The target is Protein MIX23 from Neoptera, possibly a single domain of it.

Target sequence: MATTSVQCGDFLEFQDLLKKMRLIDDKIIYMLNTTIPTESFKGQVDPTAQCKDLFQQIESEHAHRERAITKCLNVTKEKVMHMKKLKDNGDESTTLLKNLRKEQNKLRLLQSELNIEEVVRKRTVQVYYERCRGFYKPPHMDT

Starting nanobody, numbered sequentially along the chain rather than by an antibody scheme: QVQLVESGGGLVQPGRSLRLSCAASGYTISFFFSAWYRQAPGKQRELVASINLLGLTEYADSVKGRFTISRDNGKNTVYLQMNSLKPEDTAVYYCNVGSGSYWGQGTQVTVSS

Here is the predicted structure of the unmutated complex.
Amino acid sequence: MATTSVQCGDFLEFQDLLKKMRLIDDKIIYMLNTTIPTESFKGQVDPTAQCKDLFQQIESEHAHRERAITKCLNVTKEKVMHMKKLKDNGDESTTLLKNLRKEQNKLRLLQSELNIEEVVRKRTVQVYYERCRGFYKPPHMDT
Amino acid sequence: QVQLVESGGGLVQPGRSLRLSCAASGYTISFFFSAWYRQAPGKQRELVASINLLGLTEYADSVKGRFTISRDNGKNTVYLQMNSLKPEDTAVYYCNVGSGSYWGQGTQVTVSS
């Protein structure tokens, strides 16, 4: 989302933010299914212009979410690396081991969020192609 | 045919407010991404504010906290509320709908004492 600050510290808050950001894909699919191939409004919607607009929003919003997840994933990887180094150097404190497990679990959940993001993107792009292929061919879609 | 008509520009003193309007005809504005751009003499056109299909907004850093974009679907109109205006805000302001597909003619905003 534009101007929305994405923070990696509170994972539940981060997951809630991603969920909210993903609502744009549901709205895009709604618009594709209700306005593009069945337009009966004379001059109210130009299907080519709307298809161009919707594709740009698909790409922009996915890129924002992917960057946020990747940033959080990289921060978490660095924390895990650091704690593993401490453990390898002989630190067996219960606090270290608990925190390492917590961050390793967060790492797995962040990878799951990337997988979810790809599923969401594929769904949206599939509906886009079905509805818009007769109206607008996005640049670089075949690459 | 599709038309965007901007209004609300003018000459104002620094610190004052203006509200720009972009009335759309020939299409339904709620189906599109909408934005305000501005272009000062000798400068490139820049994005000022945008509003997406969910109603979520984005602002240029230079206007955050002072400008507000909004959309009234019942009036088929996009607004830009400009508060605490500065001489640096002097420009022609353009309404853009459909990610570059439709542009208004522009409305002049001049902030000068």

All structures and binding outcomes here were computed, and no experiment has checked them.

## Round 1: position 54

Changing leucine 54 to methionine in CDR2 was expected to leave affinity about the same. Both side chains lay against the target's helical Leu23, Ile24 and Lys27, so one flexible hydrocarbon-rich group apparently served as well as another. The starting design remained the current lead.

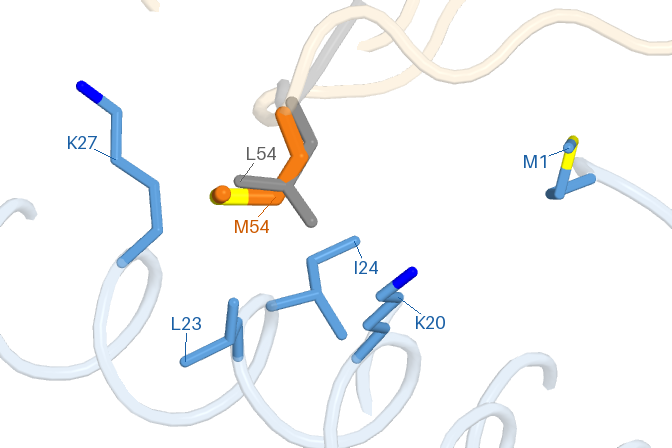
Leucine 54 to methionine beside target Leu23, Ile24 and Lys27, with the old side chain gray, the new one orange and target residues blue. In every panel, a dashed line is a polar contact in that particular model; the text goes by what most predictions agree on, which may be fewer bonds.

## Round 2: position 27

With tyrosine 27 to asparagine in CDR1, the nanobody was expected to be a stronger binder and became the current lead. Tyrosine had only grazed the target's loop residue Gln44, whereas the smaller amide settled against it.

Nearby, binder Phe31 left target Met31 and Val45, while binder Phe32 reached target Met31 and Leu54. The benefit may therefore have come partly from a repositioned CDR1.

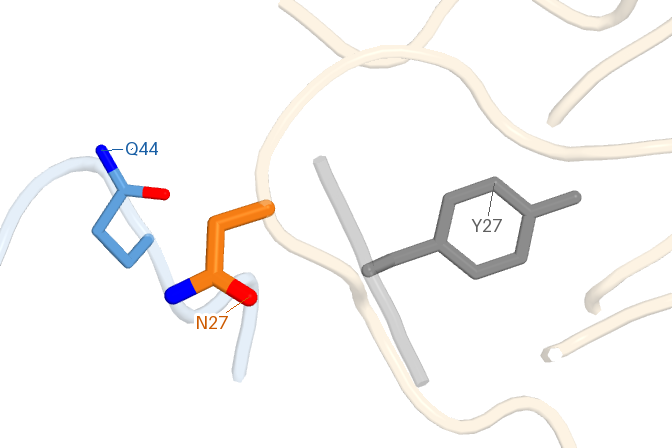
Tyrosine 27 to asparagine near target Gln44, with the old binder laid onto the new pose.

## Round 3: position 31

Substituting phenylalanine 31 to tyrosine, also in CDR1, was expected to enhance affinity and was carried forward. The phenylalanine had rested on target Ala49, but the tyrosine lay against Met31, Thr35 and Val45. An aromatic ring with a polar tip plausibly suited this partly hydrophobic, partly polar patch. Binder Phe32 took over the contact with Ala49, giving up those it had gained in the previous round.

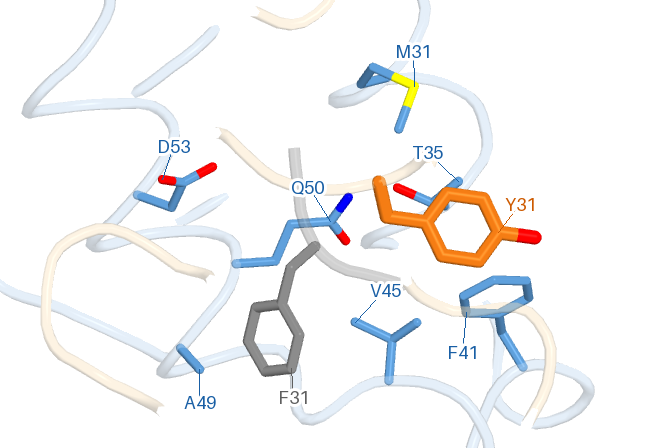
Phenylalanine 31 to tyrosine among target Met31, Thr35, Val45 and Ala49.

## Round 4: position 99

Serine 99 to threonine in CDR3 was expected to reduce affinity sharply and was dropped. The serine had fitted against target Asp53 and Gln56, hydrogen bonding to Asp53 through both backbone and side chain. The variant could not be placed reliably on the target. Since threonine keeps the hydroxyl, its extra methyl may have crowded a tight site.

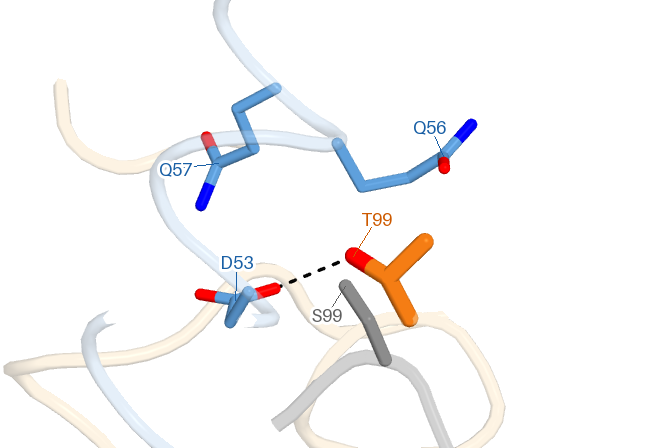
Serine 99 to threonine beside target Asp53, Gln56 and Gln57.

## Round 5: position 52

The variant with asparagine 52 to lysine in CDR2 was expected to be a much weaker binder, so the current lead stood. Asparagine had touched target Ile24 and hydrogen bonded to Glu61. Lysine might seem a natural partner for that glutamate, yet it only brushed Gln57, Ser60 and Glu61, and neighbouring CDR2 residues lost contacts too. It was probably too long for the space.

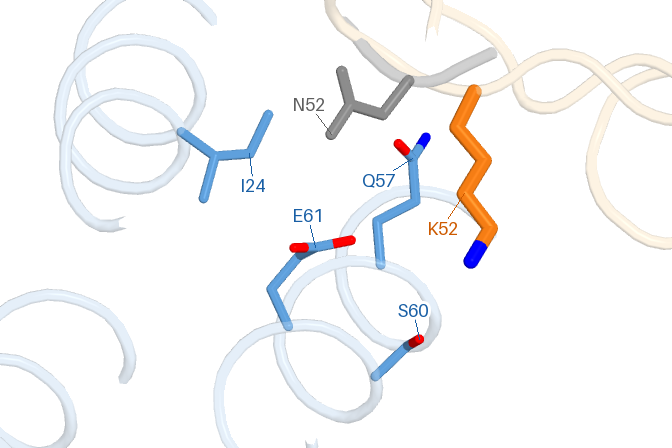
Asparagine 52 to lysine near target Ile24, Gln57, Ser60 and Glu61.

## Round 6: positions 33 and 102

Phenylalanine 33 to proline in CDR1, together with tyrosine 102 to histidine in CDR3, was expected to reduce affinity greatly. Neither was kept, and no dependable complex emerged.

Binder Phe33 had lain against target Gln57 and made a backbone hydrogen bond to Asp53, which proline, lacking an amide hydrogen, cannot donate. However, binder Tyr102 had covered target Ala49, so either substitution could have been responsible.

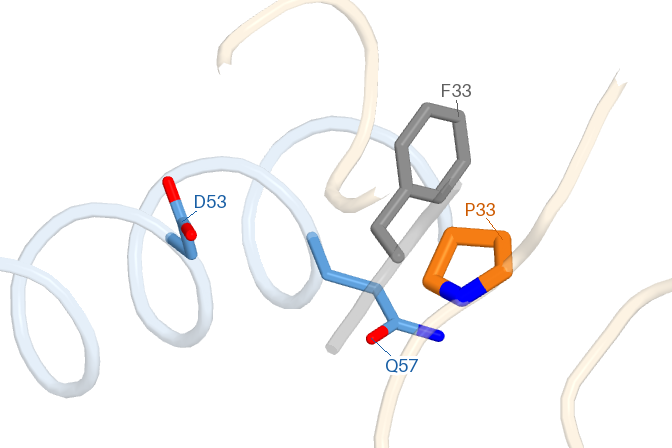
Phenylalanine 33 to proline beside target Asp53 and Gln57.

## Round 7: positions 27 and 54

Pairing asparagine 27 to aspartate with leucine 54 to tyrosine gave what was expected to be a far weaker binder, and the pair was discarded. Its placement on the target was uncertain. Binder Asn27 had held no consistent contact in the current lead, while binder Leu54 had sat on target Leu23, Ile24 and Lys27. A bulky ring may have fitted poorly there, though the new negative charge could also have mattered.

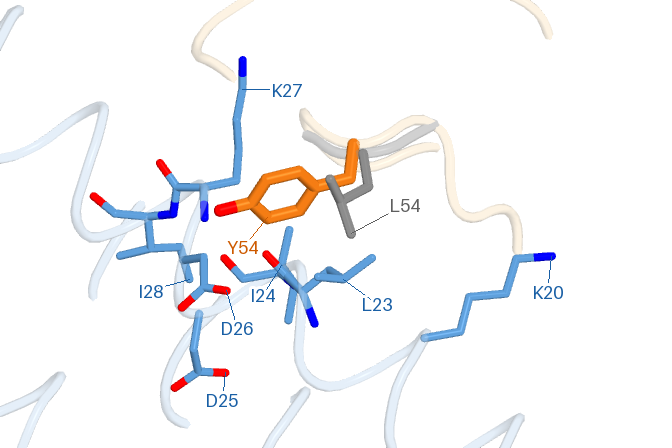
Leucine 54 to tyrosine near target Leu23, Ile24 and Lys27, with the variant laid onto the earlier design's pose.

## Round 8: positions 33 and 58

Phenylalanine 33 to arginine and glutamate 58 to histidine were jointly expected to enhance affinity, making a new current lead. Arginine preserved the backbone bond to target Asp53 and the contact with Gln57.

In CDR2, Glu58 had touched target Ala2 and hydrogen bonded to His64. Histidine instead lay against Thr3, Glu61 and His64 and bonded to Glu61. Both substitutions made the binder less negative near acidic target residues, which may have helped, but neither was tested alone.

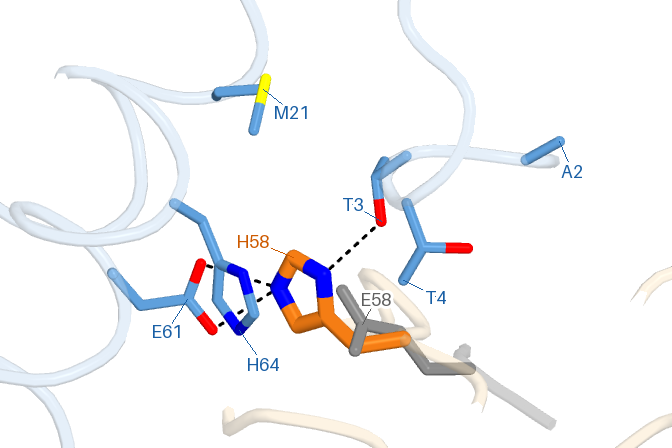
Glutamate 58 to histidine beside target Thr3, Glu61 and His64.

## Round 9: positions 58 and 98

A large drop in affinity was expected from histidine 58 to lysine combined with glycine 98 to proline, and both were set aside. Lysine formed a salt bridge with target Glu61 and hydrogen bonds to Ser60, which looked favorable. In CDR3, however, Pro98 barely met the target, and adjacent Ser99 lost its side-chain bond to target Asp53. A rigid proline may have distorted the loop, though the two effects were not separated.

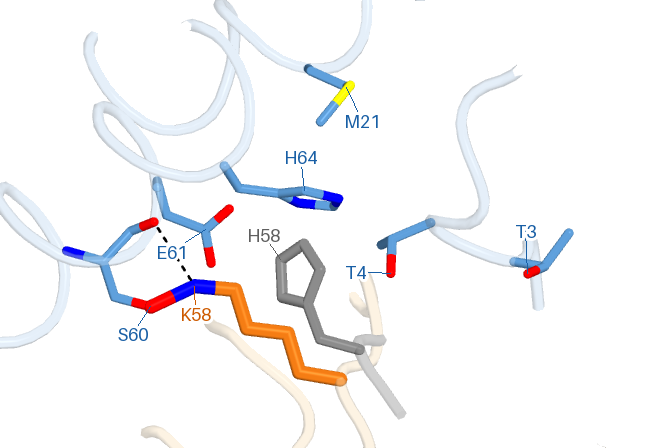
Histidine 58 to lysine near target Ser60, Glu61 and His64.

## Round 10: position 59

Tyrosine 59 to methionine in CDR2 was expected to make little difference to affinity and was not adopted at this point. Tyrosine had only skimmed target Met1 and Thr4, and methionine made no lasting contact, consistent with a position at the fringe of the interface.

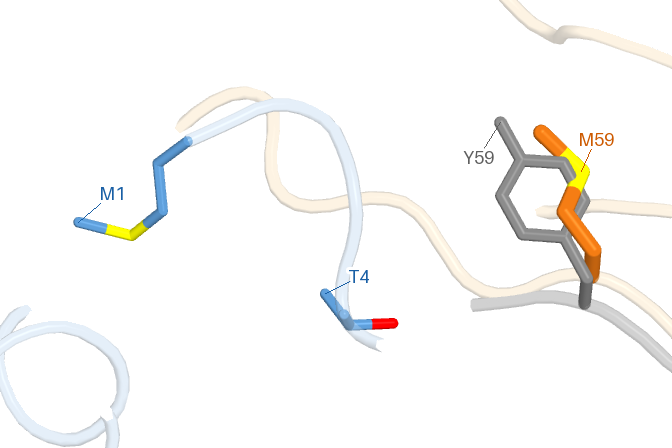
Tyrosine 59 to methionine near target Met1 and Thr4.

## Round 11: position 54

With leucine 54 to valine, the nanobody was expected to bind about as strongly as the current lead, which stayed in place. The shorter side chain kept target Ile24 and Lys27 but no longer reached Leu23. Binder Leu53 gained a contact with Ile24, perhaps compensating.

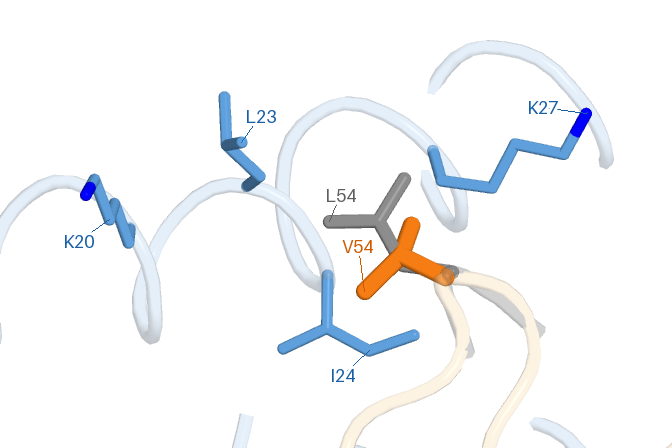
Leucine 54 to valine beside target Leu23, Ile24 and Lys27.

## Round 12: positions 58 and 59

Histidine 58 to tryptophan plus tyrosine 59 to glycine left the expected affinity essentially unchanged, and neither was retained. Tryptophan stayed against target His64 but lost the contacts with Thr3 and Glu61, while glycine scarcely reached Thr3. Binder Thr57 gained a backbone hydrogen bond to target Thr4. The bond from position 58 to Glu61 thus appeared replaceable.

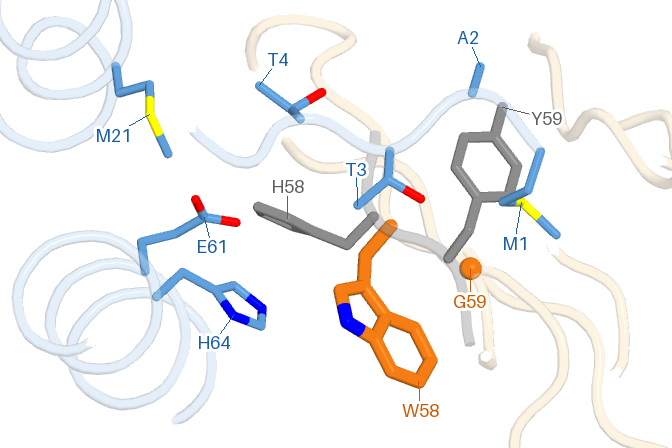
Histidine 58 to tryptophan and tyrosine 59 to glycine near target Thr3, Thr4, Glu61 and His64.

## Round 13: positions 54, 56 and 59

Leucine 54 to valine, leucine 56 to phenylalanine and tyrosine 59 to methionine, all in CDR2, together produced what was expected to be a stronger binder. It became the current lead.

Binder Leu56 had touched target Met21, and phenylalanine extended that contact to Leu17, covering more hydrophobic helix surface. Val54 here reached target Leu23 as well as Ile24 and Lys27, while Met59 had no stable partner. Because those two substitutions had each been neutral alone, Phe56 was the likeliest contributor, although a joint effect remained possible.

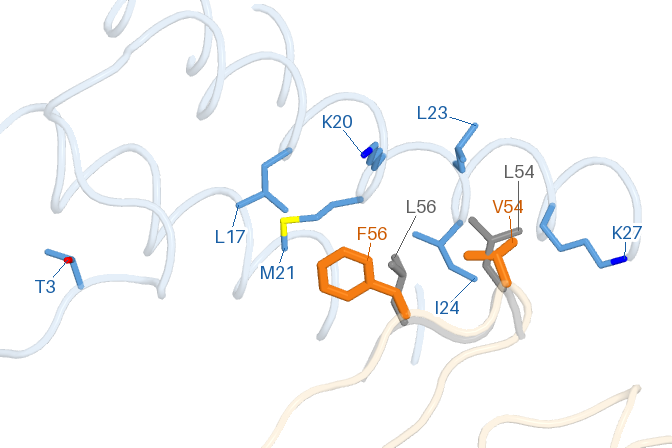
Leucine 54 to valine and leucine 56 to phenylalanine beside target Leu17, Met21, Leu23, Ile24 and Lys27.

## Round 14: positions 98, 100 and 101

Glycine 98 to tyrosine, glycine 100 to aspartate and serine 101 to glutamate were together expected to reduce affinity severely, and were dropped. The original CDR3 residues had hardly touched the target. Now Tyr98 met target Ala49 and Asp100 formed a salt bridge with Lys52, which Glu101 only grazed.

Meanwhile, binder Phe32 lost target Val45 and Ala49, and binder Val54 lost Leu23. The new contacts may have come at the cost of established packing or of the flexibility that glycines allow.

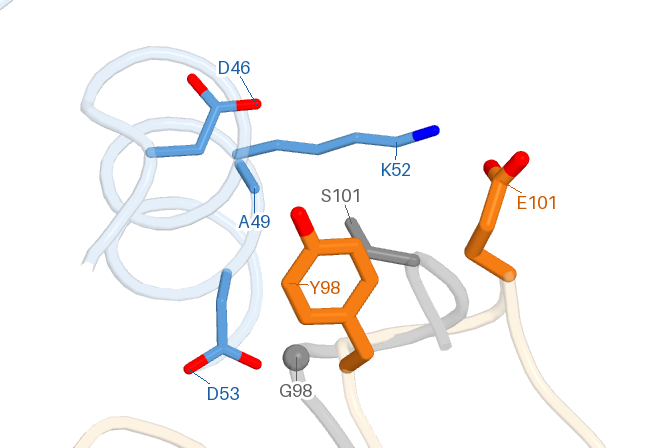
Glycine 98 to tyrosine and serine 101 to glutamate near target Asp46, Ala49, Lys52 and Asp53.

## Round 15: positions 56, 98 and 101

Combining phenylalanine 56 to tyrosine, glycine 98 to serine and serine 101 to arginine was expected to yield a much weaker binder, so the current lead was kept. No trustworthy binding arrangement was found. A hydroxyl might have been unwelcome against target Leu17 and Met21, or CDR3 might have needed its glycine. The earlier contacts could not single out a cause.

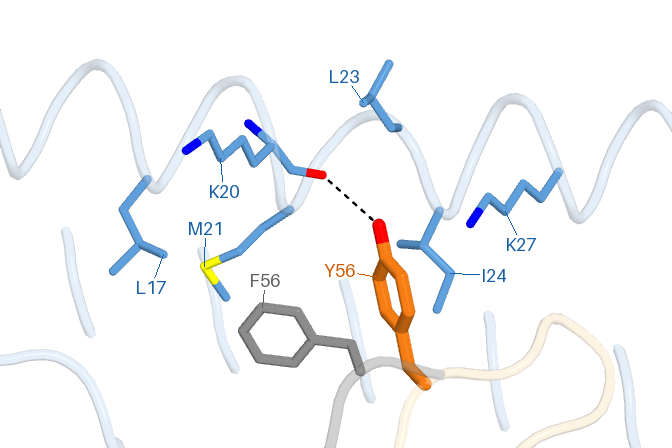
Phenylalanine 56 to tyrosine beside target Leu17 and Met21.

## Round 16: position 53

Leucine 53 to lysine in CDR2 was expected to reduce affinity drastically and was rejected. Leucine had nestled among target Ile24, Lys27 and Gln57, with a backbone hydrogen bond to Gln57. The variant had no convincing docked position. Placing a positive charge against hydrophobic Ile24, beside the target's own lysine, was probably costly.

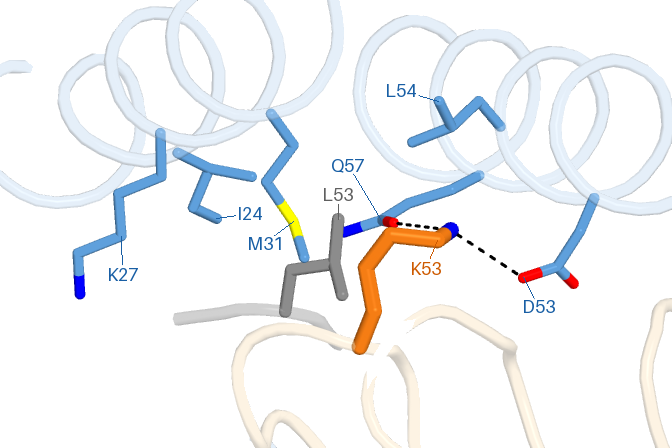
Leucine 53 to lysine among target Ile24, Lys27 and Gln57.

## Round 17: position 99

The nanobody with serine 99 to glutamine was expected to be a weaker binder and did not replace the current lead. Glutamine kept the backbone bond to target Asp53 and still touched Asp53 and Gln56, but the side-chain hydrogen bond disappeared. Taken with the threonine result, this suggested that the site favored both serine's small size and its well-placed hydroxyl.

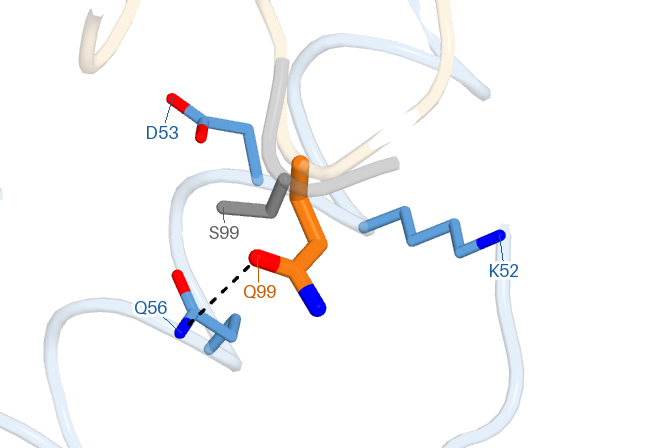
Serine 99 to glutamine beside target Lys52, Asp53 and Gln56.

## The resulting design

The best design was the one from round 13, carrying Asn27, Tyr31, Arg33, Val54, Phe56, His58 and Met59. It was expected to be a far stronger binder than the starting nanobody, and its interface was modelled with confidence.

Final sequence: QVQLVESGGGLVQPGRSLRLSCAASGNTISYFRSAWYRQAPGKQRELVASINLVGFTHMADSVKGRFTISRDNGKNTVYLQMNSLKPEDTAVYYCNVGSGSYWGQGTQVTVSS

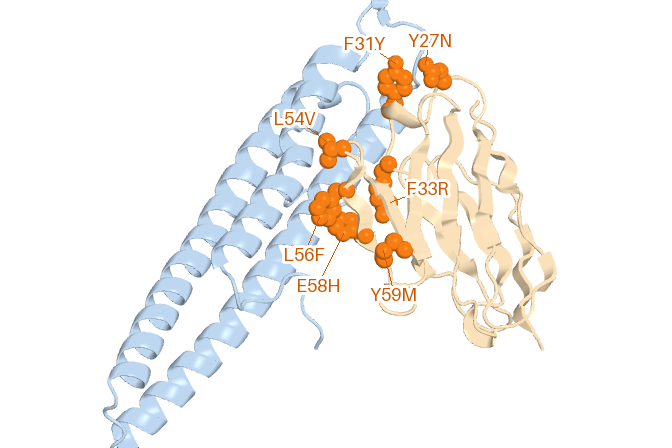
The whole final complex, with the target pale blue, the binder pale orange and side chains that differ from the start as orange spheres.

The predictions favored hydrophobic CDR2 side chains along the target helix from Leu17 to Lys27: leucine at binder position 53, a modest nonpolar residue at 54 and phenylalanine at 56. In CDR1, they favored aromatic Tyr31 and Phe32 over target Met31, Val45 and Ala49, with asparagine preferred to tyrosine at 27.

The polar contacts centred on target Asp53, held by binder Ser99 and the backbone of residue 33, and on target Glu61, met by binder Asn52 and His58. Compact hydrogen-bonding side chains suited 52 and 99, whereas 58 and especially 59 appeared more tolerant.

The predictions argued against lysine at 52 or 53 and against enlarging Ser99. Proline at 33, tyrosine at 54 or 56 and any replacement of Gly98 also warranted caution, though these were tried only in combinations. New salt bridges did not rescue designs that lost established packing and hydrogen bonds.